The target is a BLUF domain-containing protein from Aquimarina.

Target sequence: MNSTYCCAIYISKATLPMTDVVIKNILKKSRANNLERKISGYLYYDDGHFLQYIETDIAQTLDKLIVVLEKDQRHQIINCFKSCFTGNKRFLEWSMGQIDKNQLINLNLEQQIMNYMKWLKSQNHNVDMNSSKIWNMVDLLASHKKVLQLI

Starting binder: NKKSEEKRKKLIEELKRIYKEMKEIQKEIEEAFDRLSKKDEGDNKEGENRLNELMDKFMDLARKFLEIAKKL

Predicted structure:
Amino acid sequence: MNSTYCCAIYISKATLPMTDVVIKNILKKSRANNLERKISGYLYYDDGHFLQYIETDIAQTLDKLIVVLEKDQRHQIINCFKSCFTGNKRFLEWSMGQIDKNQLINLNLEQQIMNYMKWLKSQNHNVDMNSSKIWNMVDLLASHKKVLQLI
Amino acid sequence: NKKSEEKRKKLIEELKRIYKEMKEIQKEIEEAFDRLSKKDEGDNKEGENRLNELMDKFMDLARKFLEIAKKL
């Protein structure tokens, strides 16, 4: 039986400096929410910007979460894409990534996704045609994180 | 065993080569983004085509990189 998932990816600009305390609070609140709502995904922060991917098998939960994220005063969403897919989850649980400059294998996929999404917003492009490239990059990001776990 | 170590060494050398190509393409992508952000720099369609080509090449290299890395 193939499972169907709904997912979203967004980039946003932080409205406040991201101190260790602020990051820890975000992680604590996100873990509690993810457990309750069966949400998995990936959060990345670099240089004043967030990249977040979320997925769930409950479409209503995704829409409600996006509304909450849009109201969150800690950031302003720059661009957001939504999709549905069948198959396996890209991420088994919710996690957070930071730049690790000491990693032996750093493909910089997060920054490539962020730059592309920023560019698409500035050009007001039709998201349907260009969104397949984003989802392909998200697939690569998920694959990269799985490879890092095996090492 | 020396044969296993030599195979692993060759895989690492191939990964380093691909990684270098990816870094070069990443730089070209950054330059393409910069040119596209300057509205006075000519035809946006030509720049968009170049950006898309570079991103497709980057993604192909990343797929190859990850396939080889799984063999380590």

All the structures and binding outcomes here were predicted by computer, and none was measured in the lab.

The first step made the binder mutations Y19->F and A69->E. Y19 had hydrogen-bonded to the target's N106 backbone and rested against L107, while A69 grazed V147 (residues numbered above 100 are always the target's, the rest the binder's). The pair was predicted to impair binding, so the starting sequence remained the working design. F19 touched I105 without a hydrogen bond, E69 hardly reached the target, and L66 lost S143 and V147. The missing hydroxyl and a new charge near V147 were both plausible causes.

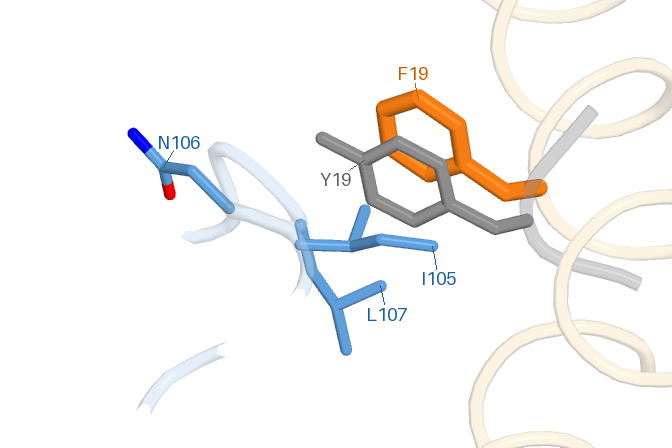
Y19->F near I105, N106 and L107, with the old side chain gray, the new one orange and target residues blue. Each close-up shows one of several predicted models, with close polar atoms joined by dashes; the text counts only contacts that most of the models share.

Next came F33->Y and M55->F. F33 had lain against N115 and W119, and M55 against Y116, K133 and M137. Predicted binding hardly moved, and neither mutation was kept. Y33 added hydrogen bonds to the N115 and Y116 backbones, while F55 retained Y116 and M137. The new bonds may only have repaid the cost of taking a hydroxyl out of water.

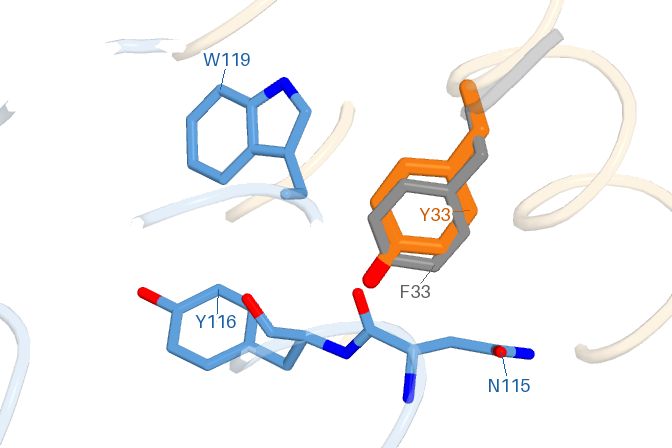
F33->Y beside target residues N115, Y116 and W119.

Step three combined L51->R, N52->S and F58->V. L51 had contacted W119, N52 had skimmed Y116 and K133, and F58 had covered L109 and Q112. This variant was predicted to bind about as well, leaving the working design unchanged. R51 still met W119, but S52 and V58 made only faint contact. New hydrogen bonds from D43 to W119 and Q123 may have offset the lost packing.

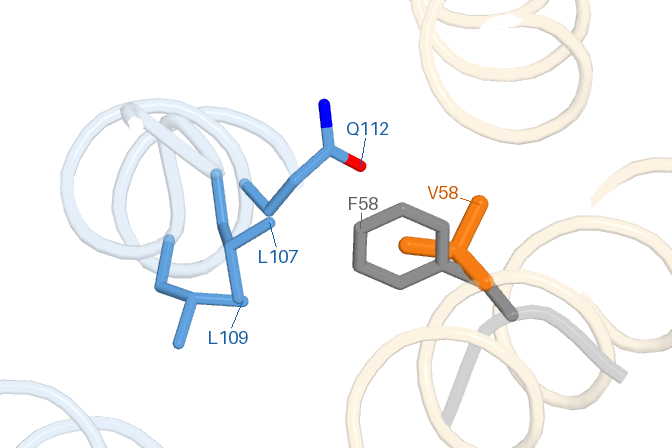
F58->V with the target's L107, L109 and Q112.

Step four tried Y19->K and M59->I. The tyrosine had engaged L107 and the N106 backbone, and the methionine K133, M137 and L140. Together they were predicted to improve binding, and both entered the working design. K19 hydrogen-bonded to the backbones of Q103, L104 and N106, I59 added N136 to the methionine's contacts, and L15 settled against L104. Lysine's flexible, charged tip suits a loop's exposed carbonyls, which could explain the gain, though neither mutation was tested alone.

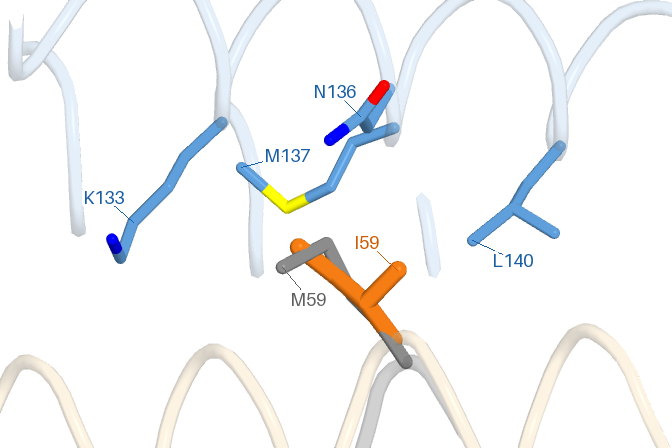
M59->I among target residues K133, N136, M137 and L140.

In step five, L15->F and K16->E replaced residues that touched L104, the lysine only lightly, and A62->K replaced an alanine lying against L140. The result was predicted to bind far more weakly and was dropped. F15 and E16 made no lasting contact, K62 stayed on L140, and K19 lost its backbone hydrogen bonds. A loosened hold on the target loop seemed the likeliest cause.

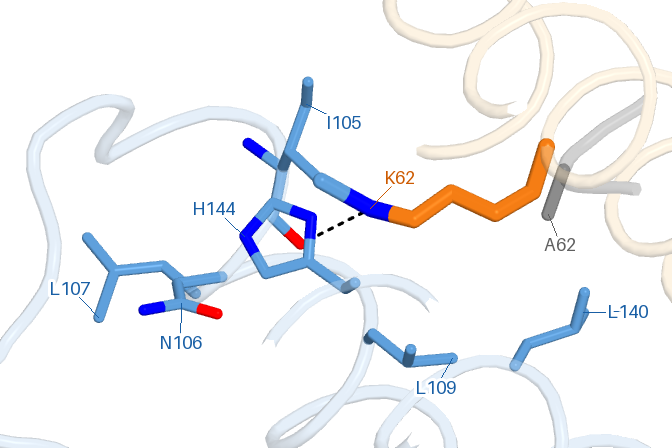
A62->K with nearby target residues, including L107, L109, L140 and H144.

I59->V and A69->R followed. I59 had spanned K133, N136, M137 and L140, whereas A69 only brushed V147. These mutations were predicted to impair binding and were not retained. V59 reached only L140, and although R69 bonded to the L104 backbone, K19 lost its own bond there. Valine was perhaps too short, and the arginine may have competed with K19.

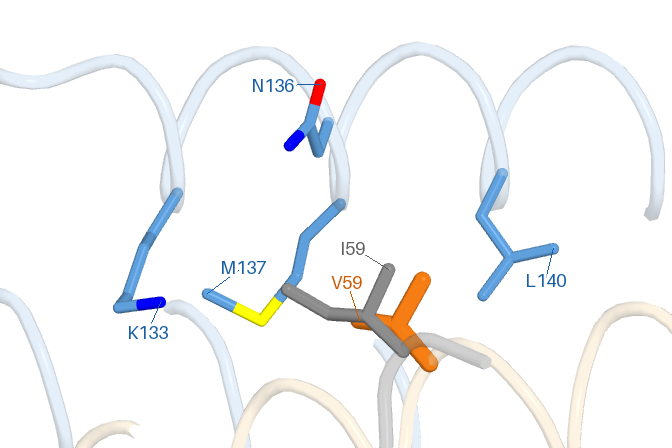
I59->V facing the target's K133, N136, M137 and L140.

Step seven paired F58->L with A69->R, changing the ring over L109 and Q112 and the alanine near V147. Predicted binding was much weaker, so the working design stood. L58 kept Q112 but not L109, R69 leaned on V147, and both L15 and K19 lost their packing against L104. Since valine at 58 had been tolerated in another combination, a smaller side chain alone did not explain the drop.

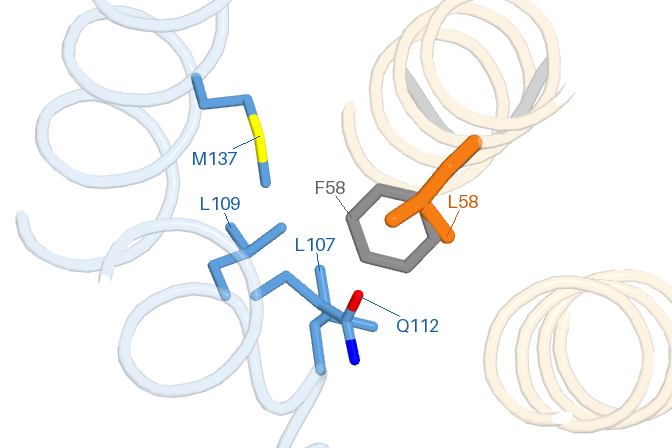
F58->L alongside target residues L107, L109, Q112 and M137.

Step eight introduced Q26->H, E30->A and A69->G. Q26 had bonded to the L107 backbone and touched Q112, while E30 and A69 had marginal contacts with N115 and V147, respectively. The variant was predicted to bind more weakly and was set aside. H26 bonded to Q112 instead of the loop, A30 had no stable contact, and A62 lost L140. The exchanged hydrogen bond could have mattered, as could glycine's tendency to destabilize a helix.

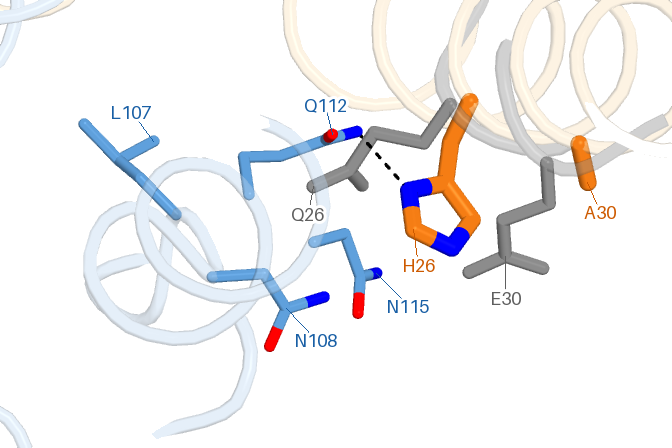
Q26->H and E30->A near the target's L107, N108, Q112 and N115.

Then came L51->K, at a leucine resting on W119, and D56->L, at an aspartate that formed a salt bridge with K133. They were predicted to impair binding severely and were discarded. K51 still met W119, but L56 found no partner, I59 lost K133 and N136, and Q26 lost its loop bond. Because position 51 had earlier accepted arginine, the broken salt bridge was the stronger suspect.

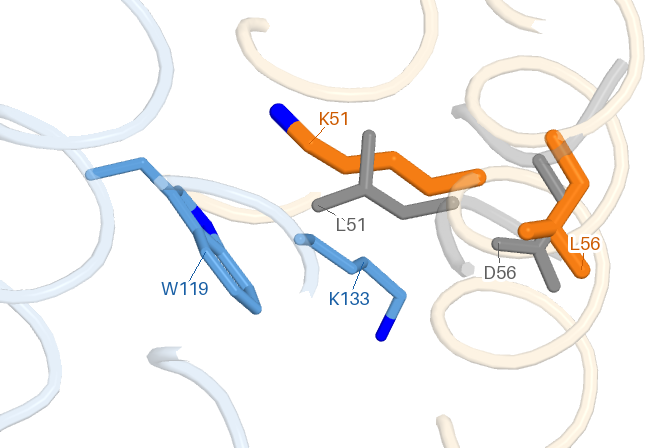
L51->K and D56->L with target residues W119 and K133.

Step ten made S37->H, M55->Q and A62->M. S37 had grazed W119, M55 had sat among Y116, K133 and M137, and A62 had touched L140. Far weaker binding was predicted, and nothing was carried forward. Q55 added a hydrogen bond to K133 and M62 reached I105 and H144, but L15 lost L104 and K19 lost its N106 bond. A polar amide may have suited the greasy site at 55 poorly, or bulk at 62 may have displaced the loop.

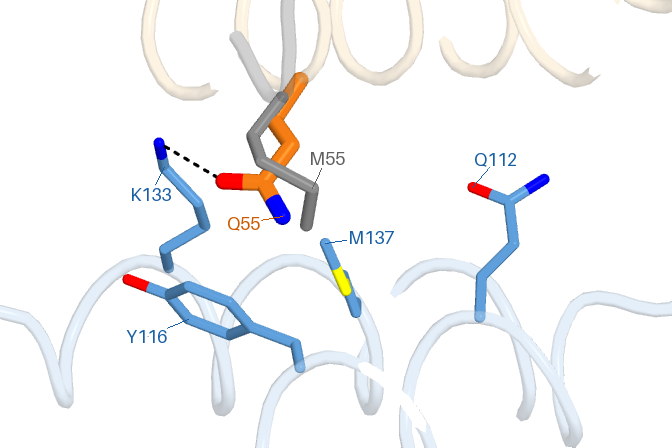
M55->Q amid the target's Q112, Y116, K133 and M137.

Step eleven tested M22->L, S37->M and A69->Y. M22 had pressed against L107, while S37 and A69 scarcely reached W119 and V147, respectively. The prediction was essentially unchanged, as was the working design. M37 gained W119 and S122, and Y69 spread over L104, I105, V147 and I151. However, L22 nearly let go of L107, and I59, R63 and L66 gave up contacts, so gains and losses possibly cancelled.

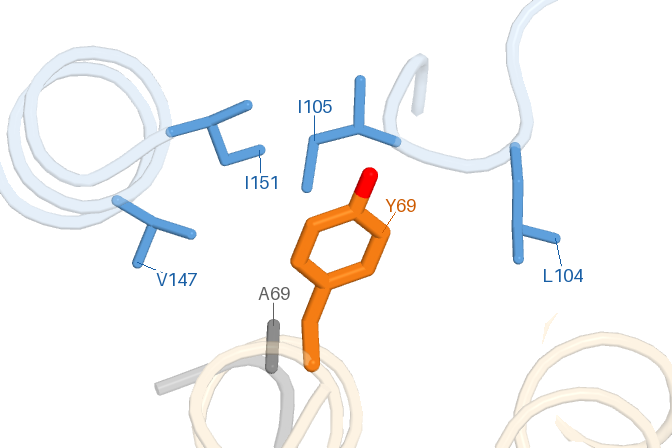
A69->Y beside target residues L104, I105, V147 and I151.

N52->Q and F65->Q came next. N52 had touched K133, and F65 had lain across L104, I105 and L107. The pair was predicted to weaken binding and was left behind. Q52 hydrogen-bonded to Y116 and K133, but Q65 lost L104, and K19 lost its bonds to L104 and N106. The hydrophobic ring had probably helped hold the loop within the lysine's reach.

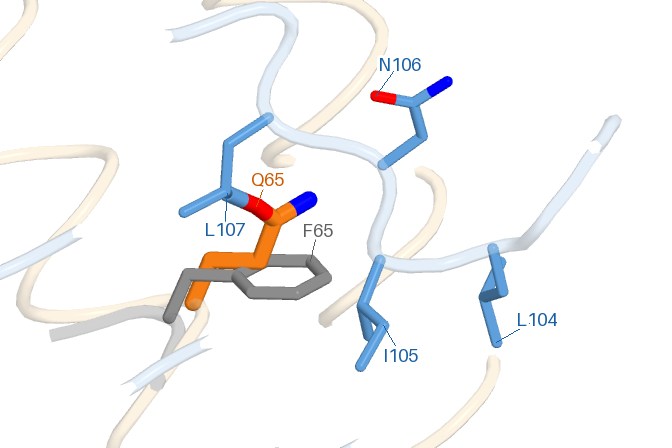
F65->Q at the target's L104, I105, N106 and L107.

Step thirteen combined E30->Q, E48->Q and F58->K. E30 had brushed N115, E48 had contacted W119 and bonded to H125, and F58 had covered L109 and Q112. This design was predicted to bind more weakly and was not adopted. Q48 switched its bond to Q123, K58 bonded to Q112 but left L109, and Q26 lost its loop bond. A charge beside the nonpolar L109 may have been costly.

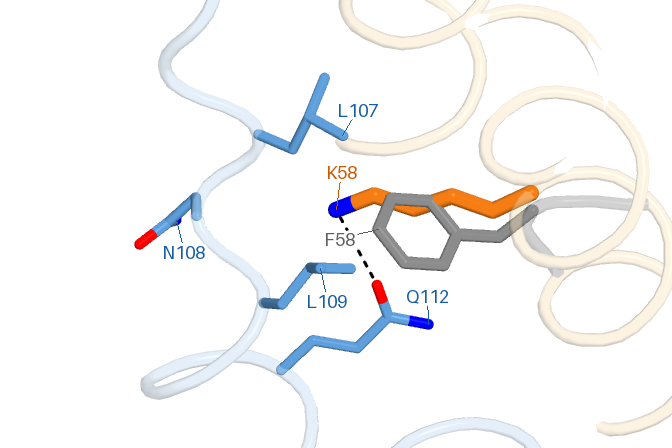
F58->K near target residues L107, N108, L109 and Q112.

In step fourteen, D56->N altered the salt-bridge partner of K133, and F65->K replaced the ring on L104, I105 and L107. The mutations were predicted to impair binding greatly, and the working design stayed. N56 kept a hydrogen bond to K133 without the charge pairing. K65 bonded to the L104 and N106 backbones, while K19 lost Q103 and L104, suggesting that the two lysines competed for one loop.

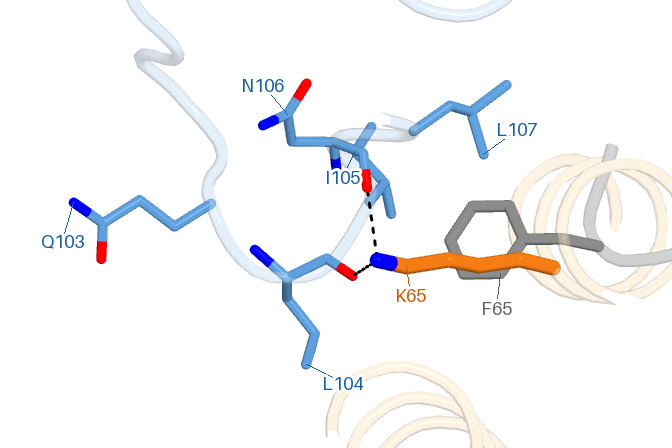
F65->K along the target loop from Q103 to L107.

Step fifteen brought Q26->I, F33->L and F58->Y. Q26 had engaged the L107 backbone and Q112, F33 had touched N115, Y116 and W119, and F58 had rested on L109 and Q112. The variant was predicted to bind more tightly and became the working design. Y58 preserved the ring's contacts and hydrogen-bonded to the L107 and L109 backbones. I26 lay against N108 and Q112, L33 kept W119, and N52 gained a bond to Y116. The mutations may have cooperated, with tyrosine taking over the glutamine's backbone bonding.

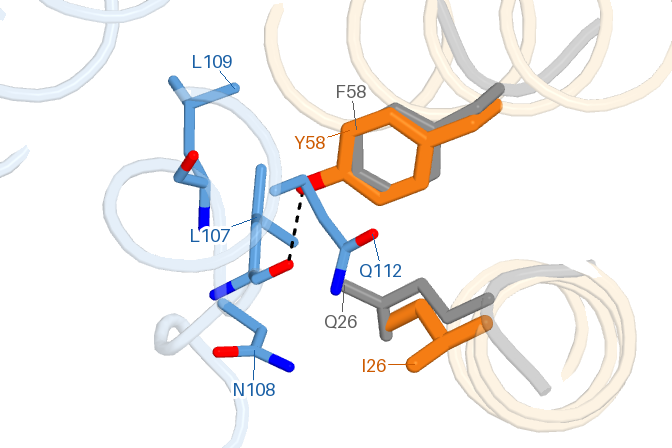
F58->Y and Q26->I with the target's L107, N108, L109 and Q112.

Step sixteen tried I29->N and Y58->L. I29 had only skimmed Q112, while Y58 had covered L109 and Q112 and bonded to the L107 and L109 backbones. Predicted binding fell sharply, so both were rejected. N29 remained peripheral, L58 touched only Q112, and I26 lost N108. Removing the tyrosine's bonds probably hurt, although asparagine is also a poor helix former.

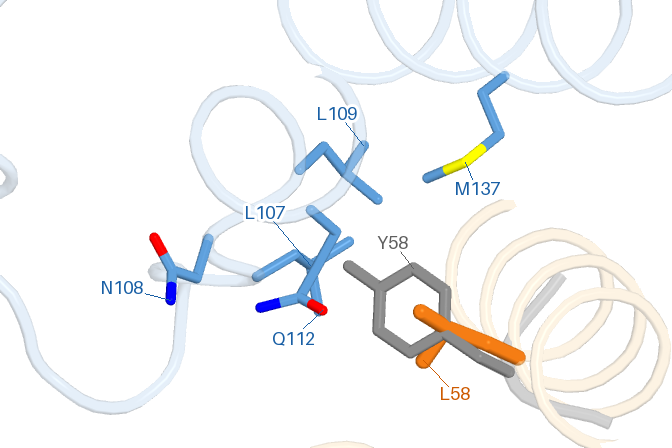
Y58->L among target residues L107, N108, L109, Q112 and M137.

Step seventeen made E48->Y, R63->F and L66->Q. E48 had touched W119, R63 had touched L140, and L66 had nestled among L107, L140, S143, H144 and V147. The combination was predicted to bind much more weakly and was not kept. Y48 and F63 retained the old partners, while Q66 bonded to S143 and the L140 backbone but lost L107 and V147. K19 and Y58 also lost some backbone bonding. A polar group in the leucine's largely hydrophobic site was a likely contributor.

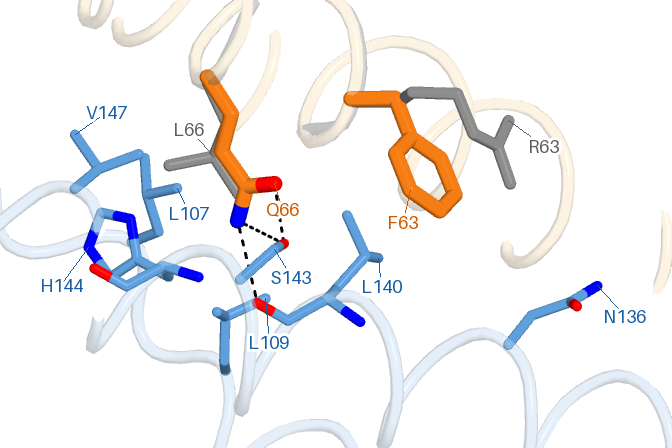
L66->Q and R63->F near target residues including L107, L140, S143, H144 and V147.

The best design overall came from step fifteen. It carried Y19->K, Q26->I, F33->L, F58->Y and M59->I, had a confidently modelled interface, and was predicted to bind far more tightly than the start.

Final binder: NKKSEEKRKKLIEELKRIKKEMKEIIKEIEEALDRLSKKDEGDNKEGENRLNELMDKYIDLARKFLEIAKKL

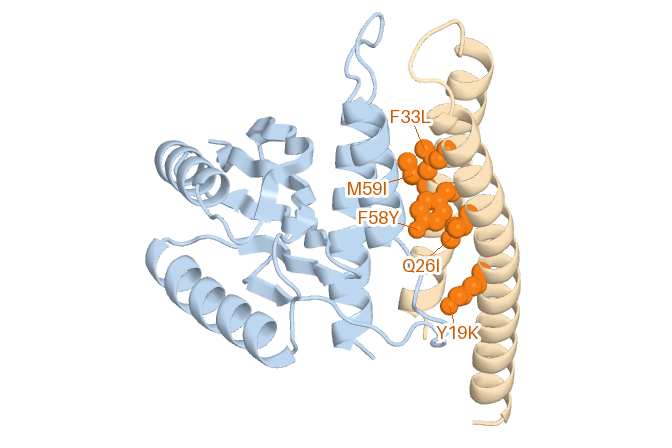
The final complex, with the target pale blue, the binder pale orange and side chains that differ from the start as orange spheres.

For this target, the predictions favor a binder that engages both the backbone and the hydrophobic side chains from Q103 to L109. That means hydrogen-bond donors at K19 and Y58, supported by nonpolar L15, M22, I26 and F65. Along the target helices, they favor hydrophobic side chains at 33, 36 and 51 around W119 (though 51 tolerated arginine), at 55 and 59 over M137, and at 66 between L107 and V147. They also favor an acidic D56 opposite K133 and a small residue at 62.

Because mutations always came in groups, what to avoid is an inference. The predictions went against designs with glutamine or lysine in place of the hydrophobic residues at 55, 58, 65 or 66, leucine at 58, a neutral residue at 56, or a charge or glycine at 69. Extra hydrogen bonds did not by themselves improve predicted binding, especially when K19 lost part of its hold on the loop.